Q: The site on this hydroxymyristoyl-ACP dehydratase from Actinomycetes combines an exposed strand, aromatic rings and arginines. How can a minibinder satisfy backbone hydrogen bonds, oily surfaces and positive charge at once?

The target: MIIDRIVDVESGEYAVALVNVPNTLAVFDTHFPRFPVLPGVLLLDGMGAVARLVARQPLRRQQSIHGARFRHYVRPGDQIRITVHATEVAADAFACRAVAEVTGRKVATVRRLRFELEELR

The starting minibinder: GEVVRPSDDPNDFELNLSVGLSDAEVRRALRELRRAVRRGAPPPAIIQALDVLWAFSPAMSKAEFRREVRRILR

Backbone model:
């Protein structure tokens, strides 16, 4: 998912960003033909993109997800507000919590997203 | 930890996932999702959980995953 607008960033602490869900995503042709909804994996990708704004070092791919809850569908044309708070900033790992909202309603929450850090030069 | 973790709230179950789930872990998770359905978990929670579970299941083909979903969640 592509971040359309950065609302706020405090490095090592938190970030808030807006992600628009385009009507033209090819995934909607098959997920689902009469009921298009954003797959949860793309929503998690969006949370990961915002987490990369918070991290002080480049993140490797996401290693684990804990306490993920999906509450409402995300539809074509929705604007997702993603808030990420860092919860662990260590030499070899970064973890955060994330909330995704559409029109002020939580559509997904994750208690802990964990990433390994890329090696520093 | 359990991939699908029940809670007291029927709208509330948690996913706990690491990269590289085995076929056995996937089947166990689908059985836990069946329990969540029987407890009244809403379709958004179930559908999104299935999508995420499939994404973390590198050993299972899409056709195999769909067969297991139909077998376990029917």
């Amino acid at each position: 998912m592509i971040i359309d607008r950065i609302v706020d960033v405090e490095s090592g602490e938190y970030a808030v960003a807006l992600v628009n869900v385009p009507n033209t995503l090819a995934v909607f042709d098959t997920h689902f033909p009469r009921f298009p909804v954003l797959p949860g994996v793309l929503l998690l990708d969006g949370m990961g993109a915002v987490a990369r704004l918070v991290a002080r070092q480049p993140l490797r791919r996401q290693q684990s997800i804990h306490g993920a809850r999906f509450r409402h569908y995300v539809r074509p044309g929705d604007q997702i507000r993603i808030t990420v708070h860092a919860t662990e900033v260590a030499a070899d790992a970064f973890a955060c919590r994330a909330v995704a909202e559409v029109t002020g309603r939580k559509v997904a929450t994750v208690r802990r997203l964990r990433f390994e850090l890329e090696e520093l030069r | 930890g359990e991939v699908v973790r029940p809670s007291d709230d029927p709208n509330d179950f948690e996913l706990n996932l690491s990269v590289g789930l085995s076929d056995a872990e996937v089947r166990r998770a689908l059985r836990e999702l069946r329990r969540a359905v029987r407890r009244g978990a809403p379709p958004p929670a179930i559908i999104q959980a299935l999508d995420v579970l499939w994404a973390f299941s590198p050993a299972m083909s899409k056709a195999e995953f769909r067969r297991e979903v139909r077998r376990i969640l029917r």

A: The starting design pairs its strand, residues 14 to 17, with target I65 to A68, and lays its second helix across target G40, V41 and F70. All structures and binding effects here are predictions, not experimental findings.

Q: Each round mutates the incumbent, the best design so far. Is the L15V, P43Q variant predicted to retain less affinity than the start?

A: Yes, far less, and it has no reliable pose. Binder L15 hydrogen-bonds through its backbone to target G67 and A68 while its side chain meets F70. Shorter valine may not reach that ring. Binder P43, in the second helix, only grazes target Y73, but either mutation could be responsible.

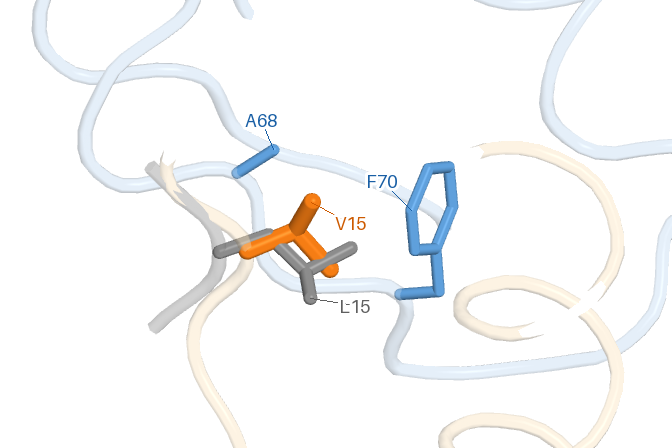
L15V beside target A68 and F70, with the old side chain gray, the new one orange and target residues blue. The close-ups each come from a single predicted structure, whose polar contacts are dashed; the text goes by what most predictions agree on, which may be fewer bonds.

Q: Before I order E14K with V52T, is the pair expected to hurt binding?

A: Yes, predicted binding suffers badly, and the placement becomes uncertain. Binder E14 forms salt bridges with target R69 and R111, which would repel lysine. Binder V52 nestles against target G40, V41, L44 and F70, where threonine would put a hydroxyl into oily surroundings.

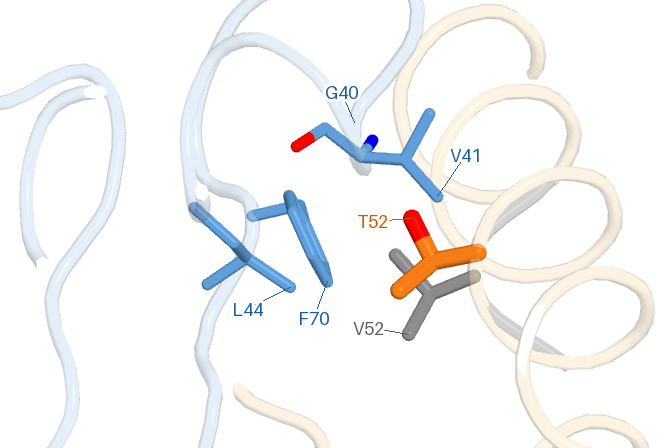
V52T among target G40, V41, L44 and F70.

Q: Is L15H with P44D harmful or helpful?

A: Very harmful, the prediction says, with no dependable complex. Histidine brings a polar ring to where leucine meets target F70. Aspartate brings a charge to the start of the second helix, where proline rests on target H72 and Y73. Both plausibly spoil nonpolar contact.

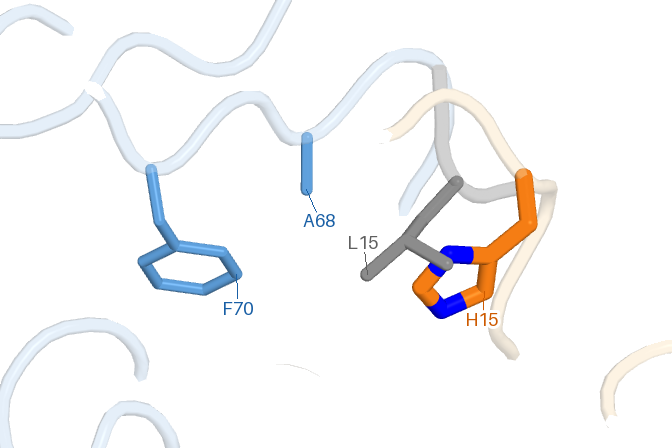
L15H near target A68 and F70.

Q: Is the V19S, D51S variant predicted to bind more strongly?

A: Yes, it appears to, and it becomes the incumbent. Binder D51, in the second helix, hydrogen-bonds to target H31. Serine instead tucks against P39 and bonds to the G40 backbone, while binder W54 gains contact with H31. In the loop, S19 gives up valine's contacts with target R61 and Q63. That suggests the small, neutral S51 supplies the gain, though it is not tested alone.

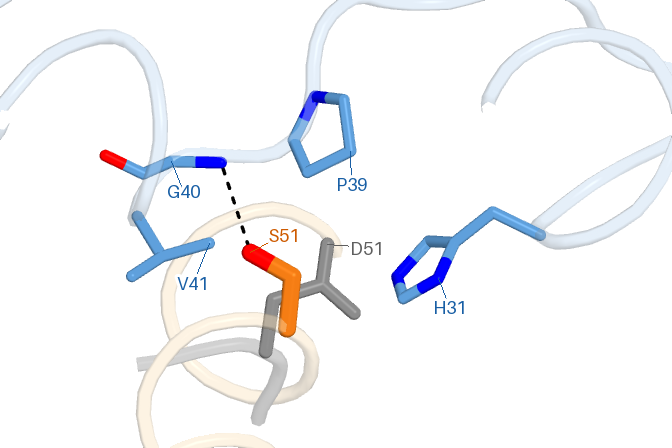
D51S with target H31, P39, G40 and V41.

Q: Does E14D with L15A retain less predicted affinity than the incumbent?

A: Yes, much less, and no trustworthy pose emerges. Both strand side chains shrink. Aspartate keeps the charge but may fall short of target R69 and R111, while alanine offers F70 little surface. Both also favor strands less than the residues they replace.

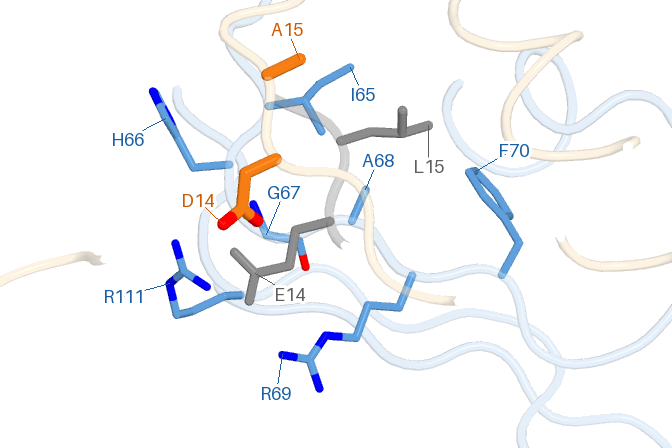
E14D and L15A, laid onto the earlier design's pose, with target I65 to F70 and R111.

Q: Would ordering Q48R, S51T and A55S together hurt binding?

A: Yes, severely in the prediction, which cannot settle on a pose. All lie along the second helix. Binder Q48 hydrogen-bonds to the backbone of target L38 and G40, a fit that long, charged arginine may not reproduce. Threonine adds a methyl where S51 meets target P39, and serine adds polarity where A55 touches target V41.

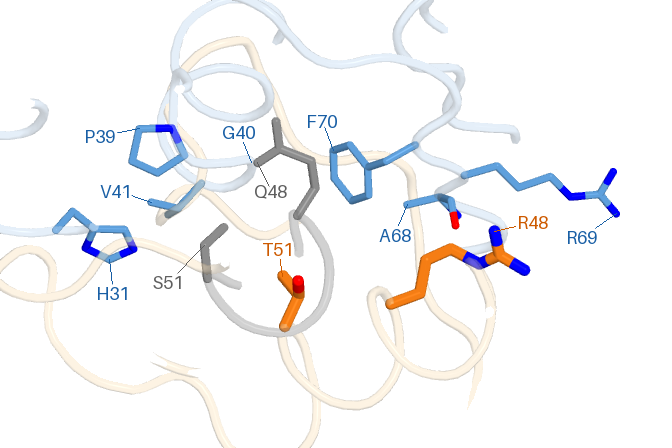
Q48R and S51T, laid onto the earlier design's pose, near target H31, P39, G40, V41 and F70.

Q: Is S18Q with P44K harmful or helpful?

A: Strongly harmful, according to the model. Binder Q18, in the loop after the strand, touches target S64 more fully than serine does. K44 keeps proline's contacts with target R71, H72 and Y73 and adds a backbone hydrogen bond to Y73, while binder W54 leaves target H31. These contacts hardly explain the drop. Losing proline's rigidity may matter.

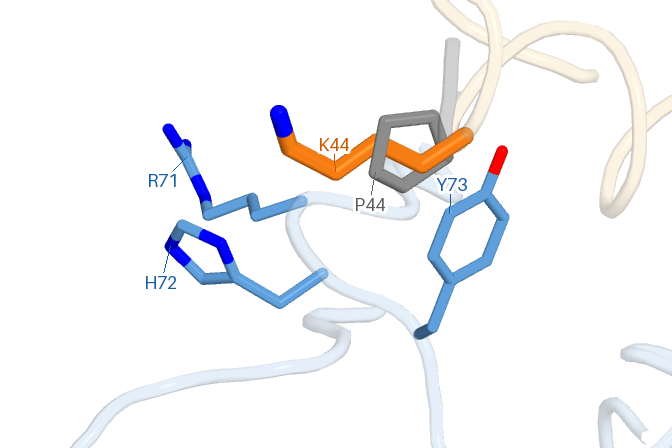
P44K beside target R71, H72 and Y73.

Q: Is the L15Q, N16F variant predicted to bind more strongly?

A: No, it appears far weaker, with no credible docking. Glutamine puts a polar amide where leucine meets target F70. Binder N16 lies against target H66 and hydrogen-bonds to the G67 backbone, which phenylalanine's side chain cannot do.

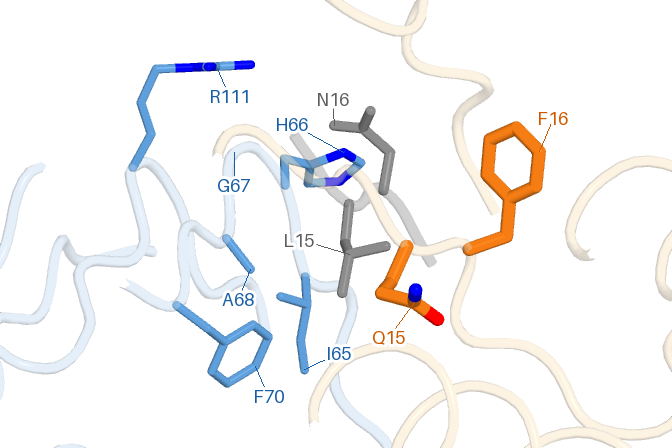
L15Q and N16F along target I65 to A68, with F70 and R111.

Q: Does the P44L, A49M, V52I variant retain less predicted affinity?

A: Yes, far less, and its position is unresolved. All enlarge the second helix's face: P44 lies by target R71 to Y73, A49 skims F70, and V52 fits against G40, V41, L44 and F70. Crowding is plausible. With both threonine and isoleucine in losing variants, position 52 may need valine's size as well as its oiliness.

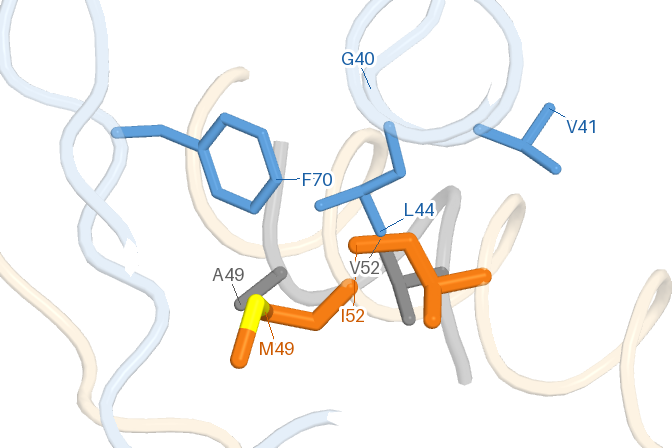
V52I and A49M near target G40, V41, L44 and F70.

Q: Before P44D with A49I goes on the order sheet, does it hurt binding?

A: Yes, predicted binding plainly suffers. Binder I49 reaches target F70 better than alanine, but D44 keeps only Y73 from proline's R71 to Y73 patch. Binder E14 also stops lying against target R69. These losses seem to outweigh both the new contact and the removal of binder R5 from beside like-charged target R111.

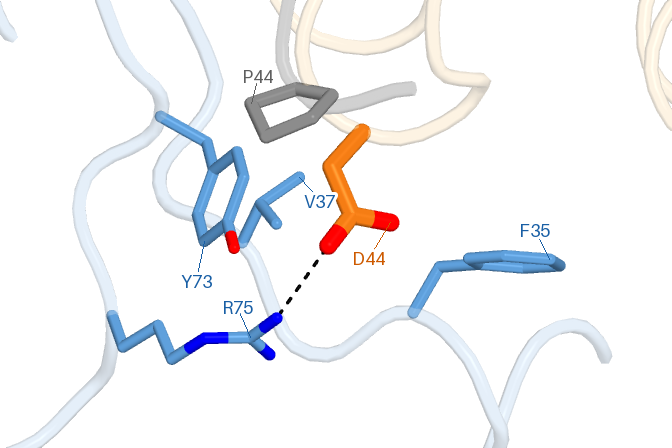
P44D, with the old binder laid onto the new pose, near target F35, V37, Y73 and R75.

Q: Is S19P with A45L harmful or helpful?

A: Helpful, by prediction, so this is the new incumbent. Binder A45, in the second helix, scarcely reaches target F70, whereas leucine spreads over F70, R71, H72 and Y73. P19 settles against target Q62 and Q63, where serine has no lasting contact. Binder P44 trades target H72 for F35, I47 leaves Y73, and Q48 loses its bond to G40. The added nonpolar coverage probably outweighs those losses, and either mutation may contribute.

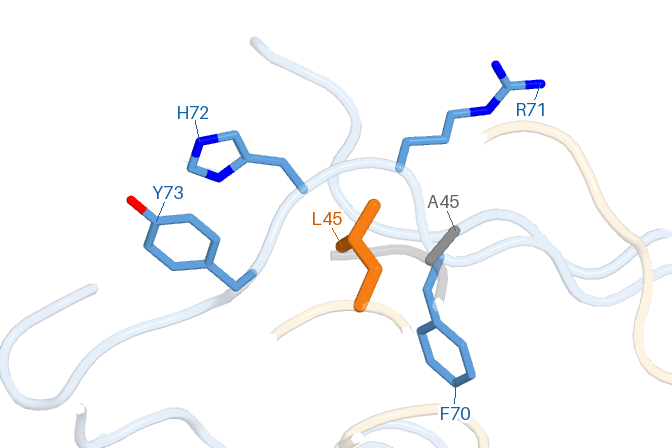
A45L against target F70, R71, H72 and Y73.

Q: Is the S18P, Q48H, R66E variant predicted to bind more strongly?

A: No, it appears much weaker. Binder H48 still touches target G40, F70 and Y73, but bonds to the backbone of G40 and H72 instead of L38. P18 only brushes target S64, and neighboring P19 loses Q62 and Q63, perhaps because consecutive prolines constrain the loop. In the third helix, E66 loses arginine's contact with target H31. Binder L17 gains contact with target I65, apparently too little to compensate.

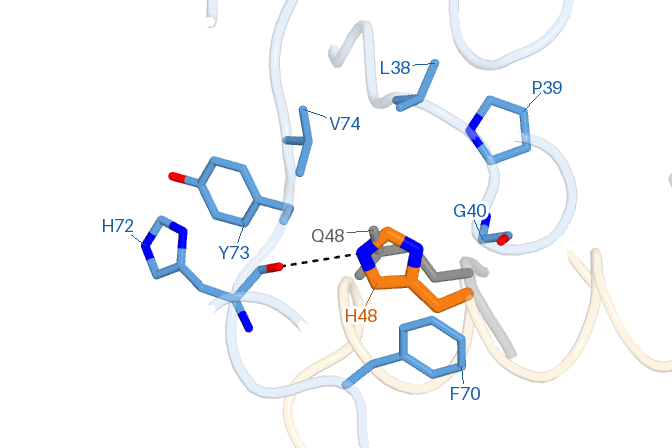
Q48H among target L38, P39, G40, F70, H72, Y73 and V74.

Q: Does the F13W, F65L, R66K variant retain less predicted affinity?

A: No, about the same, so the incumbent stays. Binder W13, just before the strand, only skims the target, as phenylalanine does. L65 and K66 give up firm contacts with target F32 and H31, respectively. Elsewhere, small gains and losses may cancel, with binder A49 meeting target F70 and N16 leaving target H66.

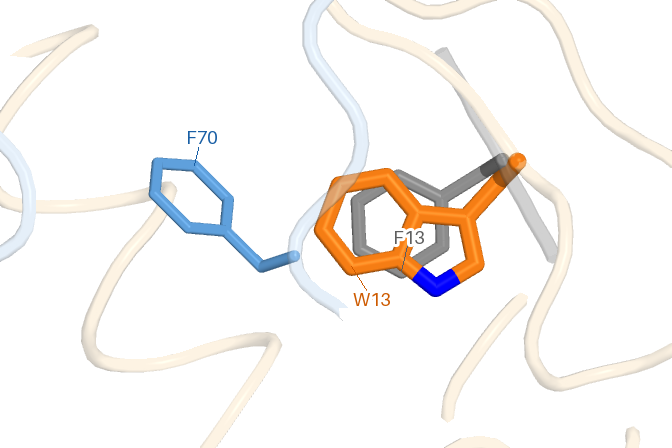
F13W near target F70.

Q: Would ordering A49V with S51V hurt binding?

A: Yes, predicted binding suffers greatly. Binder V49 gains contact with target F70, and V51 touches F32 and P39, but serine's hydrogen bonds to the G40 and V41 backbone vanish. A small hydroxyl seems to suit that spot. The earlier threonine variant keeps a hydroxyl yet also loses, so branching may matter too.

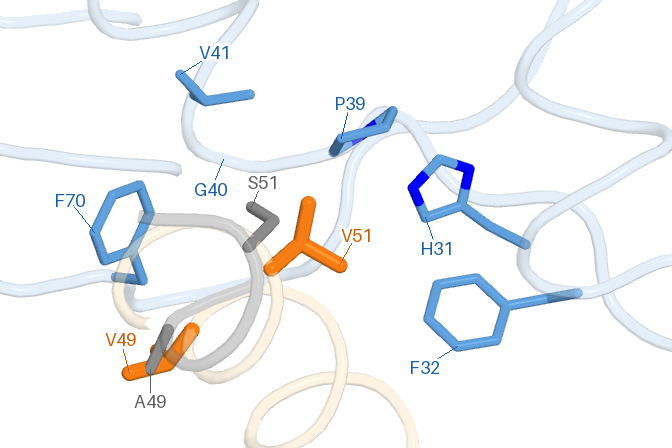
S51V and A49V near target H31, F32, P39, G40, V41 and F70.

Q: Is the combination of D9N, A36L and R70E harmful or helpful?

A: Helpful, the model suggests, and it becomes the incumbent. These binder positions, in a loop, the first helix and the third helix, have no persistent target contact before or after. Binder A49 gains target F70 and N16 loses target H66, but that does little to explain the gain. An effect on the binder's own fold or charge is possible.

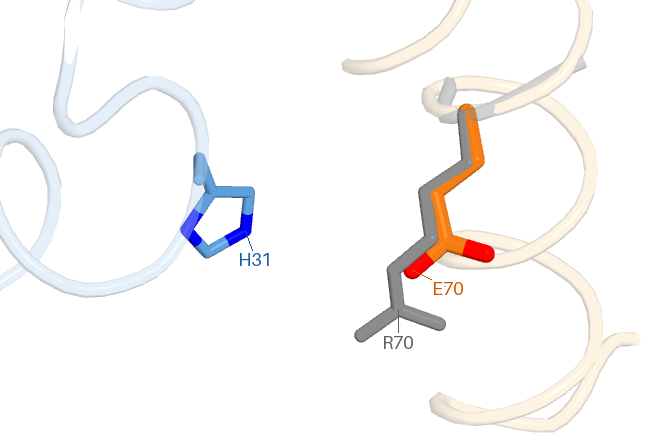
R70E on the binder, with target H31.

Q: Is the E14Q, L17F, A49K variant predicted to bind more strongly?

A: No, it appears far weaker and lacks a convincing pose. Neutral glutamine cannot keep E14's salt bridges with target R69 and R111. Phenylalanine adds bulk where binder L17 pairs with the backbone of target I65, and lysine puts a long, charged chain where A49 meets target F70.

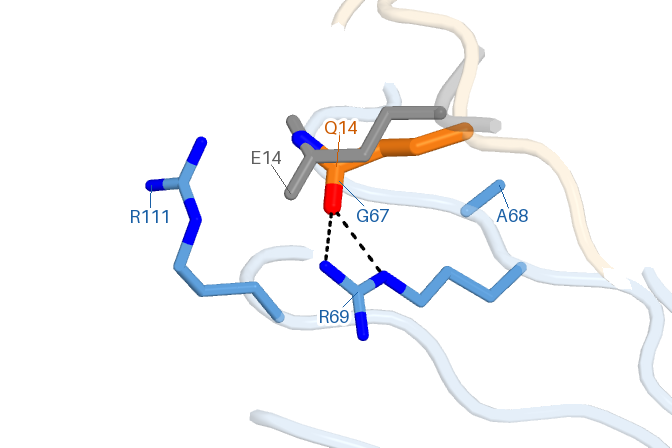
E14Q beside target G67, A68, R69 and R111.

Q: Which design is best overall?

A: The one carrying D9N, V19P, A36L, A45L, D51S and R70E. Its predicted binding is far better than the start's, and its modelled interface is confident.

Its sequence: GEVVRPSDNPNDFELNLSPGLSDAEVRRALRELRRLVRRGAPPPLIIQALSVLWAFSPAMSKAEFRREVERILR

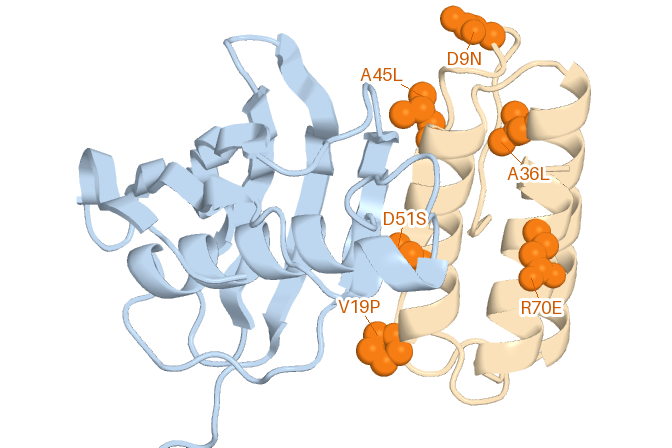
The whole final complex, target pale blue and binder pale orange, with side chains that differ from the start as orange spheres.

Q: What does this target want from a binder?

A: The predictions favor a strand paired with target I65 to A68, with glutamate at binder 14 facing R69 and R111, leucines at 15 and 17, and asparagine at 16 bonding to G67. Proline at 19 suits target Q62 and Q63.

On the second helix, they favor proline at 44 and leucine at 45 over the aromatic patch, glutamine at 48 and serine at 51 for the backbone around target G40, and compact A49 and V52 against F70.

They disfavor removing or shortening the acid at 14, replacing L15, P44 or Q48, enlarging 49, 51 or 52, and making 52 polar. Since mutations always come in groups here, each single-position preference remains an inference.